# Reading an antibody interface on 6-carboxy-5,6,7,8-tetrahydropterin synthase

The target was 6-carboxy-5,6,7,8-tetrahydropterin synthase from Bdellovibrionales, or possibly one domain of it. Its site combined helices and loops, with a mix of hydrophobic, polar and charged side chains.

Target sequence: MTKISLSRRSYFSAAHRYYNKQWTEEINKKVFGLCYSEKGHGHNYILDTFVSGPVNKDTGMIINLIDLDALLKNFVNILDHKHLNFDLPYFKTIIPTTENIAGFCFKEIKTLLKDNALSIQLEQIRLYENQDLWVDIINE

Starting antibody Fv, heavy and light variable domains: VH: QVQLQQSGAELVKPGASVKLSCKASGYTFTDYDMNWVRQRPEQGLEWIGWIVPSNGNTQYNEKFKGKATLTTDTSSSTAYMQLSRLTSEDSAVYFCARSEGPGTPVYWGQGTLVTVSA VL: DIVMTQSPATLSVTPGDRVSLSCRASQSVSPLVHWYQQKSHESPRLLIKYAVFRYSGIPSRFSGSGSGSDFTLSINSVEPEDVGVYYCQNETQSTVTFGAGTKLELK

Numbering runs sequentially along each chain, and antibody residues are marked heavy or light. All structures and binding changes here were predicted by computer, and none was confirmed by measurement. Each variant was built on the running best and compared with it.

## Variant 1: Light Pro31

The first variant put lysine in place of light Pro31, in CDR-L1. The starting design had no reliable pose, so the proline's contacts were unknown. Our model suggested that the substitution hindered recognition of the target. The variant could not be placed reliably either, leaving no contacts to explain the result.

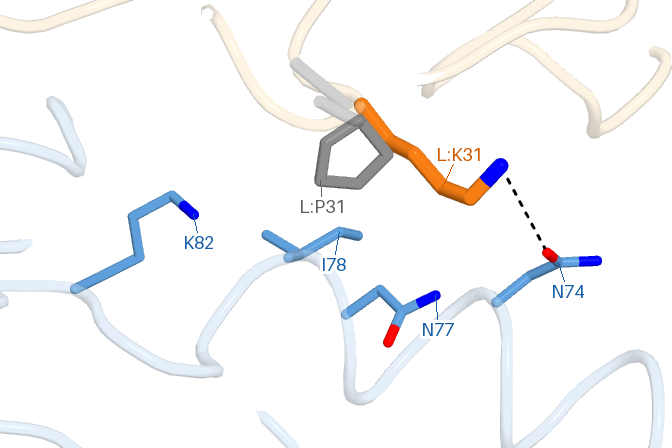
Lysine in place of light Pro31, with target Asn74, Asn77, Ile78 and Lys82; close-ups show old side chains in gray, new ones in orange and target residues in blue. Here and below, any dashes link polar atoms that lie close in one sampled model; the text goes by what most predictions agree on, which may be fewer bonds.

## Variant 2: Light Tyr50 and Tyr55

Asparagine went in place of both light Tyr50 and light Tyr55, in CDR-L2, where contacts were likewise unknown. Our calculations indicated that the pair disfavored complex formation. The pose remained uncertain. Losing aromatic surface may have mattered, but neither substitution was tested alone.

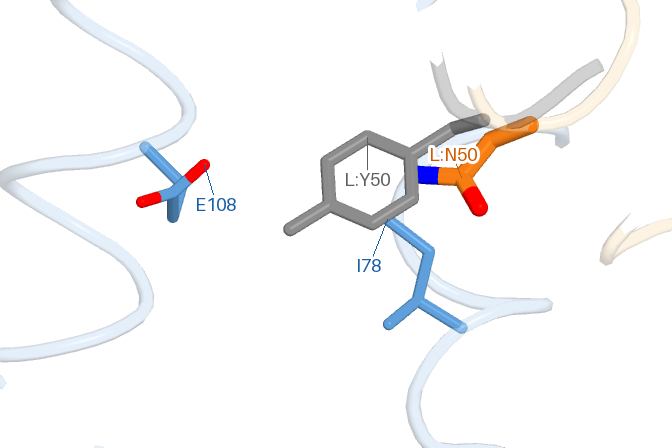
Asparagine in place of light Tyr50, with target Ile78 and Glu108.

## Variant 3: Heavy Asn57

Next came aspartate in place of heavy Asn57, a CDR-H2 residue with no assignable partner. Predicted affinity for the target improved, and this became the running best.

The antibody now had a credible pose, in which heavy Asp57 formed a salt bridge with target Lys21. Aspartate is nearly the same size as asparagine but negatively charged, so the attraction probably came with little need to make room.

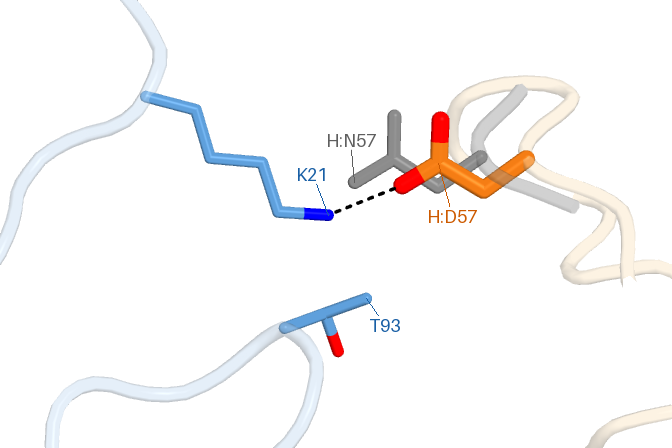
Aspartate in place of heavy Asn57, with target Lys21 and Thr93.

## Variant 4: Heavy Gly103

This variant had asparagine in place of heavy Gly103, in CDR-H3, which had only grazed target Pro89. Its modelled affinity seemed lower than that of the running best. The pose became uncertain again. Glycine allows tight turns and close approaches, and this loop may have needed that freedom.

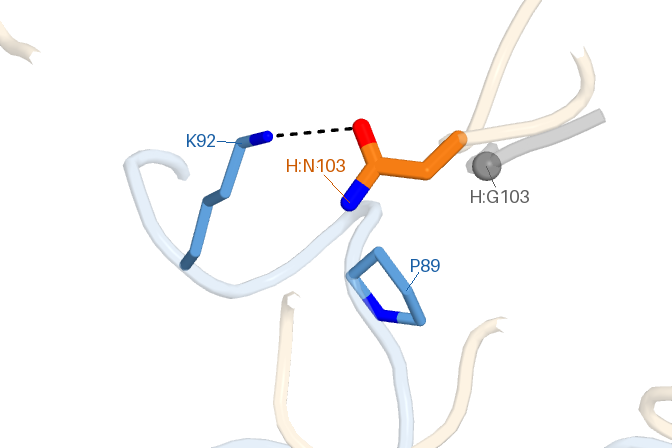
Asparagine in place of heavy Gly103, with target Pro89 and Lys92.

## Variant 5: Light Pro31

Lysine in place of light Pro31 was tried on the design carrying heavy Asp57, where the proline rested against target Asn77 and Ile78. The variant was predicted to be strongly affinity-lowering, and no dependable pose emerged. A compact, rigid ring plausibly suited this helical surface better than a long, charged chain.

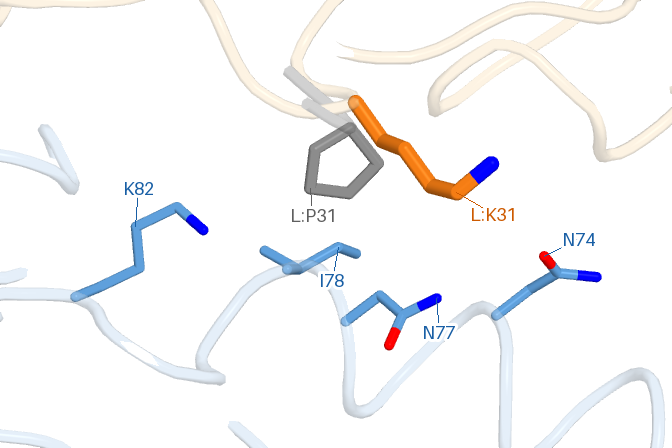
Lysine in place of light Pro31, with target Asn74, Asn77, Ile78 and Lys82.

## Variant 6: Light Glu91

Arginine went in place of light Glu91, in CDR-L3, which had lightly brushed target Asp87 and Pro89. This made for a worse predicted binder. The complex could no longer be modelled with confidence, so it was unclear whether the added bulk or the reversed charge was responsible.

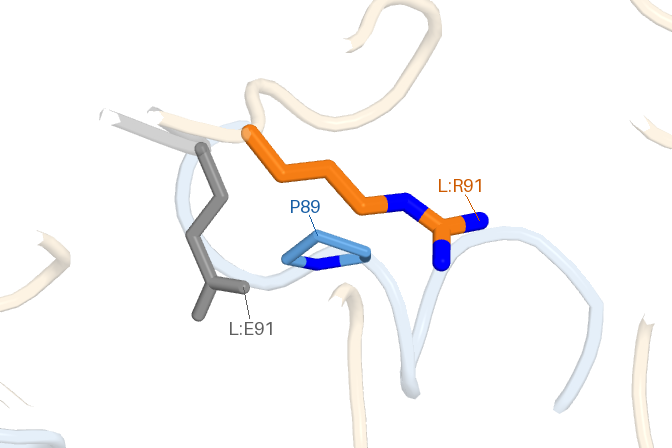
Arginine in place of light Glu91, with target Pro89.

## Variant 7: Light Gln93

Also in CDR-L3, alanine went in place of light Gln93, which had made only glancing contact with target Phe86 and Asp87. Our model suggested that this greatly enhanced recognition of the target, and the substitution was carried forward.

Light Ala93 packed against target Phe86 and Lys92, and its backbone hydrogen-bonded to the backbone of Phe86. Light Leu32 also gained contact with target Leu88. The shorter side chain probably let the loop settle close enough for the main chains to pair.

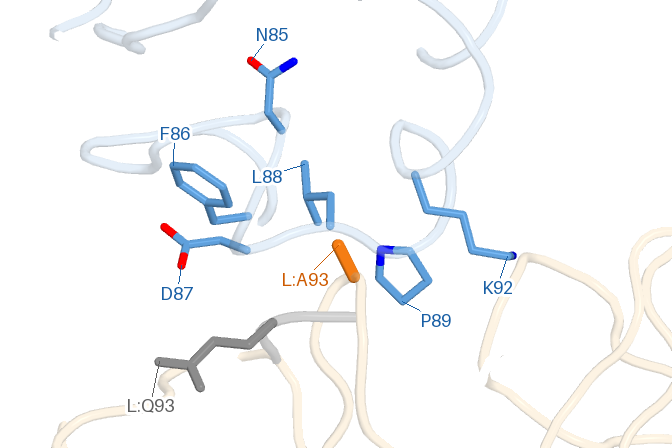
Alanine in place of light Gln93, with the old antibody laid onto the new pose beside target Asn85, Phe86, Asp87, Leu88, Pro89 and Lys92.

## Variant 8: Light Lys49

Valine went in place of light Lys49, a framework residue that had formed a salt bridge with target Asp115. Our calculations indicated that this strongly disfavored complex formation.

The valine made no lasting contact with the target, although light Leu32 picked up packing against target Asp87. Short and uncharged, valine could not replace the salt bridge, which likely explained the loss.

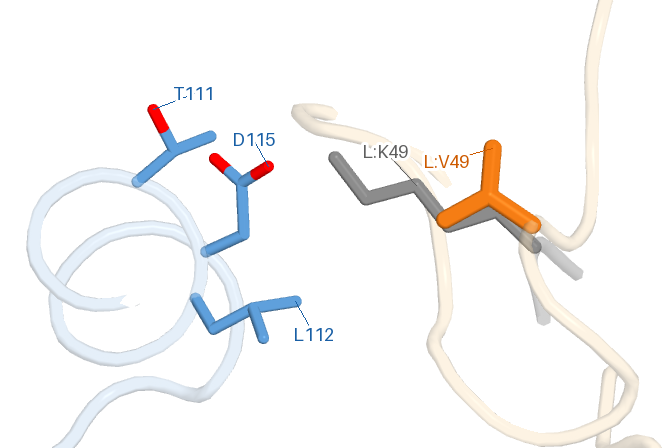
Valine in place of light Lys49, with target Thr111, Leu112 and Asp115.

## Variant 9: Heavy Gly101 and Pro102

Two substitutions arrived together in CDR-H3: glutamate in place of heavy Gly101 and threonine in place of heavy Pro102. The glycine had skimmed target Glu108, while the proline had lain against target Pro89 and Tyr90. Predicted affinity improved, and both joined heavy Asp57 and light Ala93 in the running best.

Heavy Glu101 packed against target Lys107 and formed a salt bridge with it. Heavy Thr102 touched target Tyr90, Phe104 and Glu108, hydrogen-bonding to the last. Target Glu108 also gained a salt bridge from light Lys49 and packing from light Tyr50, though heavy Glu100 now brought a like charge close to it. The new polar pairings apparently outweighed that repulsion, but neither substitution could be credited alone.

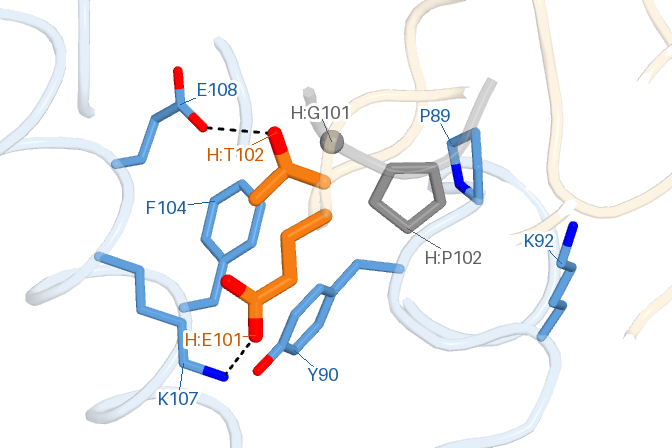
Glutamate in place of heavy Gly101 and threonine in place of heavy Pro102, with target Pro89, Tyr90, Lys92, Phe104, Lys107 and Glu108.

## Variant 10: Light Pro31

Lysine in place of light Pro31 returned on this new background, where the proline still sat against target Asn77 and Ile78. The computed affinity appeared far lower than that of the running best.

The lysine hydrogen-bonded to target Asn74 and packed against Asn74 and Asn77, but lost Ile78. Light Ser30 traded its hydrogen bond with target Lys82 for one with the backbone of Asn77, and light Leu32 left target Lys82 and Leu88. Heavy Val52 gained contact with target Thr93. The proline had probably been holding CDR-L1 in a shape that served its neighbors too.

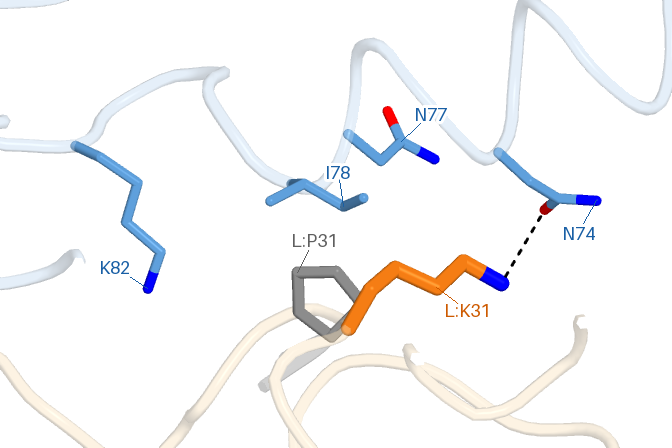
Lysine in place of light Pro31, with target Asn74, Asn77, Ile78 and Lys82.

## Variant 11: Heavy Gly103 and light Ser94

Asparagine in place of heavy Gly103 was combined with tyrosine in place of light Ser94, in CDR-L3. The glycine had been just within reach of target Pro89, and the serine had no consistent partner. The variant was predicted to be sharply affinity-lowering.

The asparagine packed against target Pro89 and the tyrosine against target Phe86. However, light Leu32 lost target Leu88, and heavy Glu100 moved away from target Glu108. The extra bulk may have shifted the fit. The asparagine had already fared poorly in variant 4, so the tyrosine's share was uncertain.

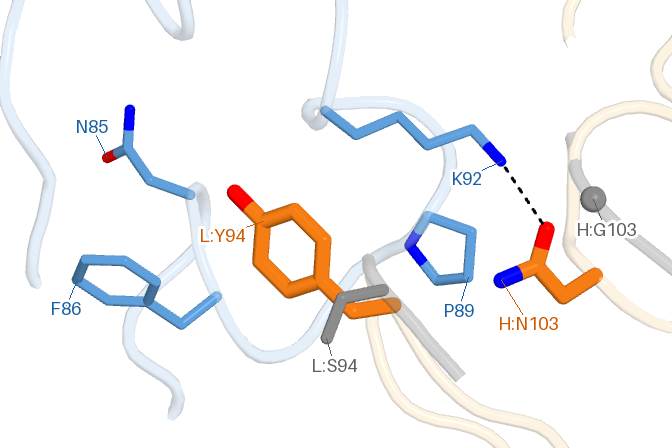
Asparagine in place of heavy Gly103 and tyrosine in place of light Ser94, with target Asn85, Phe86, Pro89 and Lys92.

## Variant 12: Light Pro31 and Ser94

Here lysine went in place of light Pro31, which had touched target Asn77 and Ile78, and tyrosine in place of light Ser94, which had no stable contact. Together they made for a much worse predicted binder.

The tyrosine again met target Phe86, while the lysine and light Ser30 rearranged as in variant 10. Light Leu32 lost target Leu88, and the salt bridge between light Lys49 and target Asp115 disappeared. The lysine alone had caused a large predicted loss, so this showed only that tyrosine did not rescue it.

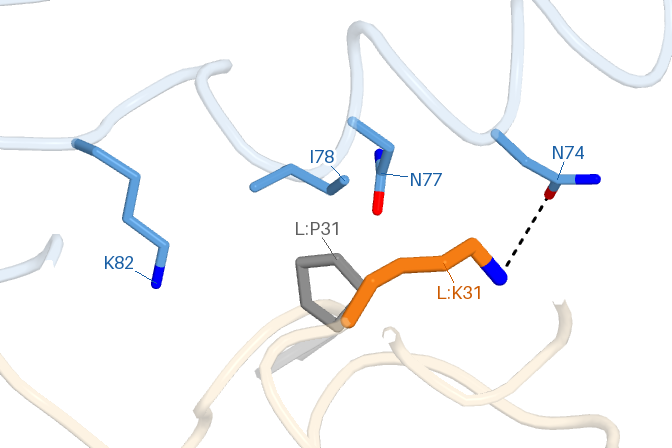
Lysine in place of light Pro31, with target Asn74, Asn77, Ile78 and Lys82.

## Variant 13: Heavy Asn55

Aspartate went in place of heavy Asn55, a CDR-H2 residue without a persistent target contact. Our model suggested that this left recognition essentially unchanged, and it was not kept.

Heavy Asp55 did form a salt bridge with target Lys21. That lysine was already paired with heavy Asp57, so another acid may have had little to add.

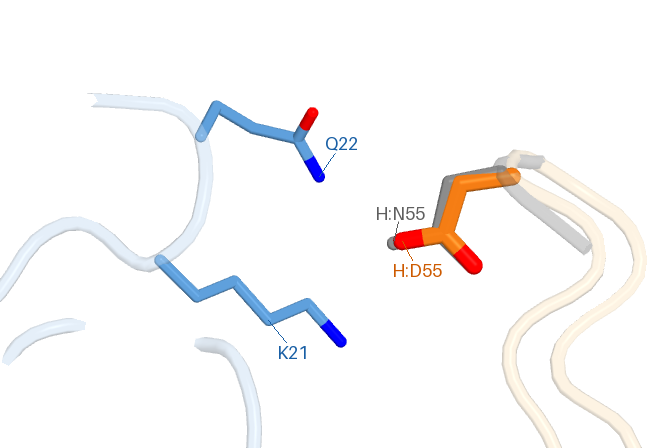
Aspartate in place of heavy Asn55, with target Lys21 and Gln22.

## Variant 14: Light Glu91

Arginine went in place of light Glu91, which by now packed against target Pro89. Our calculations indicated that this strongly disfavored complex formation.

The arginine kept the Pro89 contact, but heavy Asp33 lost its salt bridge with target Lys92, heavy Thr102 left target Tyr90, and heavy Glu100 drew away from target Glu108. A larger, positive residue probably disturbed the neighboring heavy-chain loops, which would also fit variant 6.

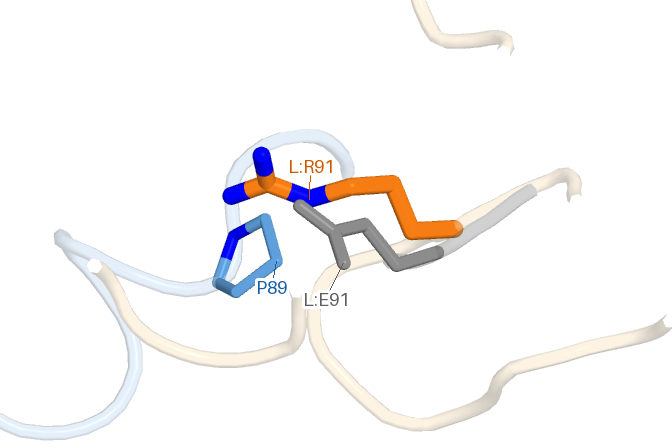
Arginine in place of light Glu91, with target Pro89.

## What the target wanted

The best design overall was variant 9, carrying heavy Asp57, Glu101 and Thr102 with light Ala93. It had a confidently modelled interface and was predicted to bind far better than the start.

Final sequence: VH: QVQLQQSGAELVKPGASVKLSCKASGYTFTDYDMNWVRQRPEQGLEWIGWIVPSNGDTQYNEKFKGKATLTTDTSSSTAYMQLSRLTSEDSAVYFCARSEETGTPVYWGQGTLVTVSA VL: DIVMTQSPATLSVTPGDRVSLSCRASQSVSPLVHWYQQKSHESPRLLIKYAVFRYSGIPSRFSGSGSGSDFTLSINSVEPEDVGVYYCQNETASTVTFGAGTKLELK

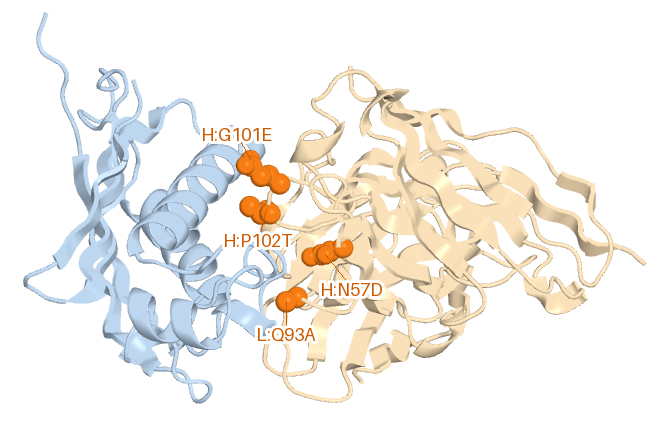
The final complex, with the target in pale blue, the antibody in pale orange and side chains that differ from the start as orange spheres.

The predictions favored complementary charges: acids at heavy 57, 101 and 33 facing target Lys21, Lys107 and Lys92, and lysine at light 49 reaching target Glu108 and Asp115. Threonine at heavy 102, tested only alongside heavy Glu101, supplied both packing and a hydrogen bond to target Glu108.

Close approaches favored compact residues: alanine at light 93 against target Phe86, proline at light 31 against target Asn77 and Ile78, and glycine at heavy 103. Hydrophobic packing completed the modelled interface, though its individual contributions were not isolated. Light Phe53 lay against target Leu71, Phe75 and Leu112, light Tyr50 against target Ile78, light Leu32 against target Leu88, and heavy Trp50 against target Lys92.

The predictions argued against lysine at light 31, arginine for the glutamate at light 91, valine at light 49 and asparagine at heavy 103. An extra acid for target Lys21 brought no clear benefit, and new contacts did not pay when established ones were lost around them.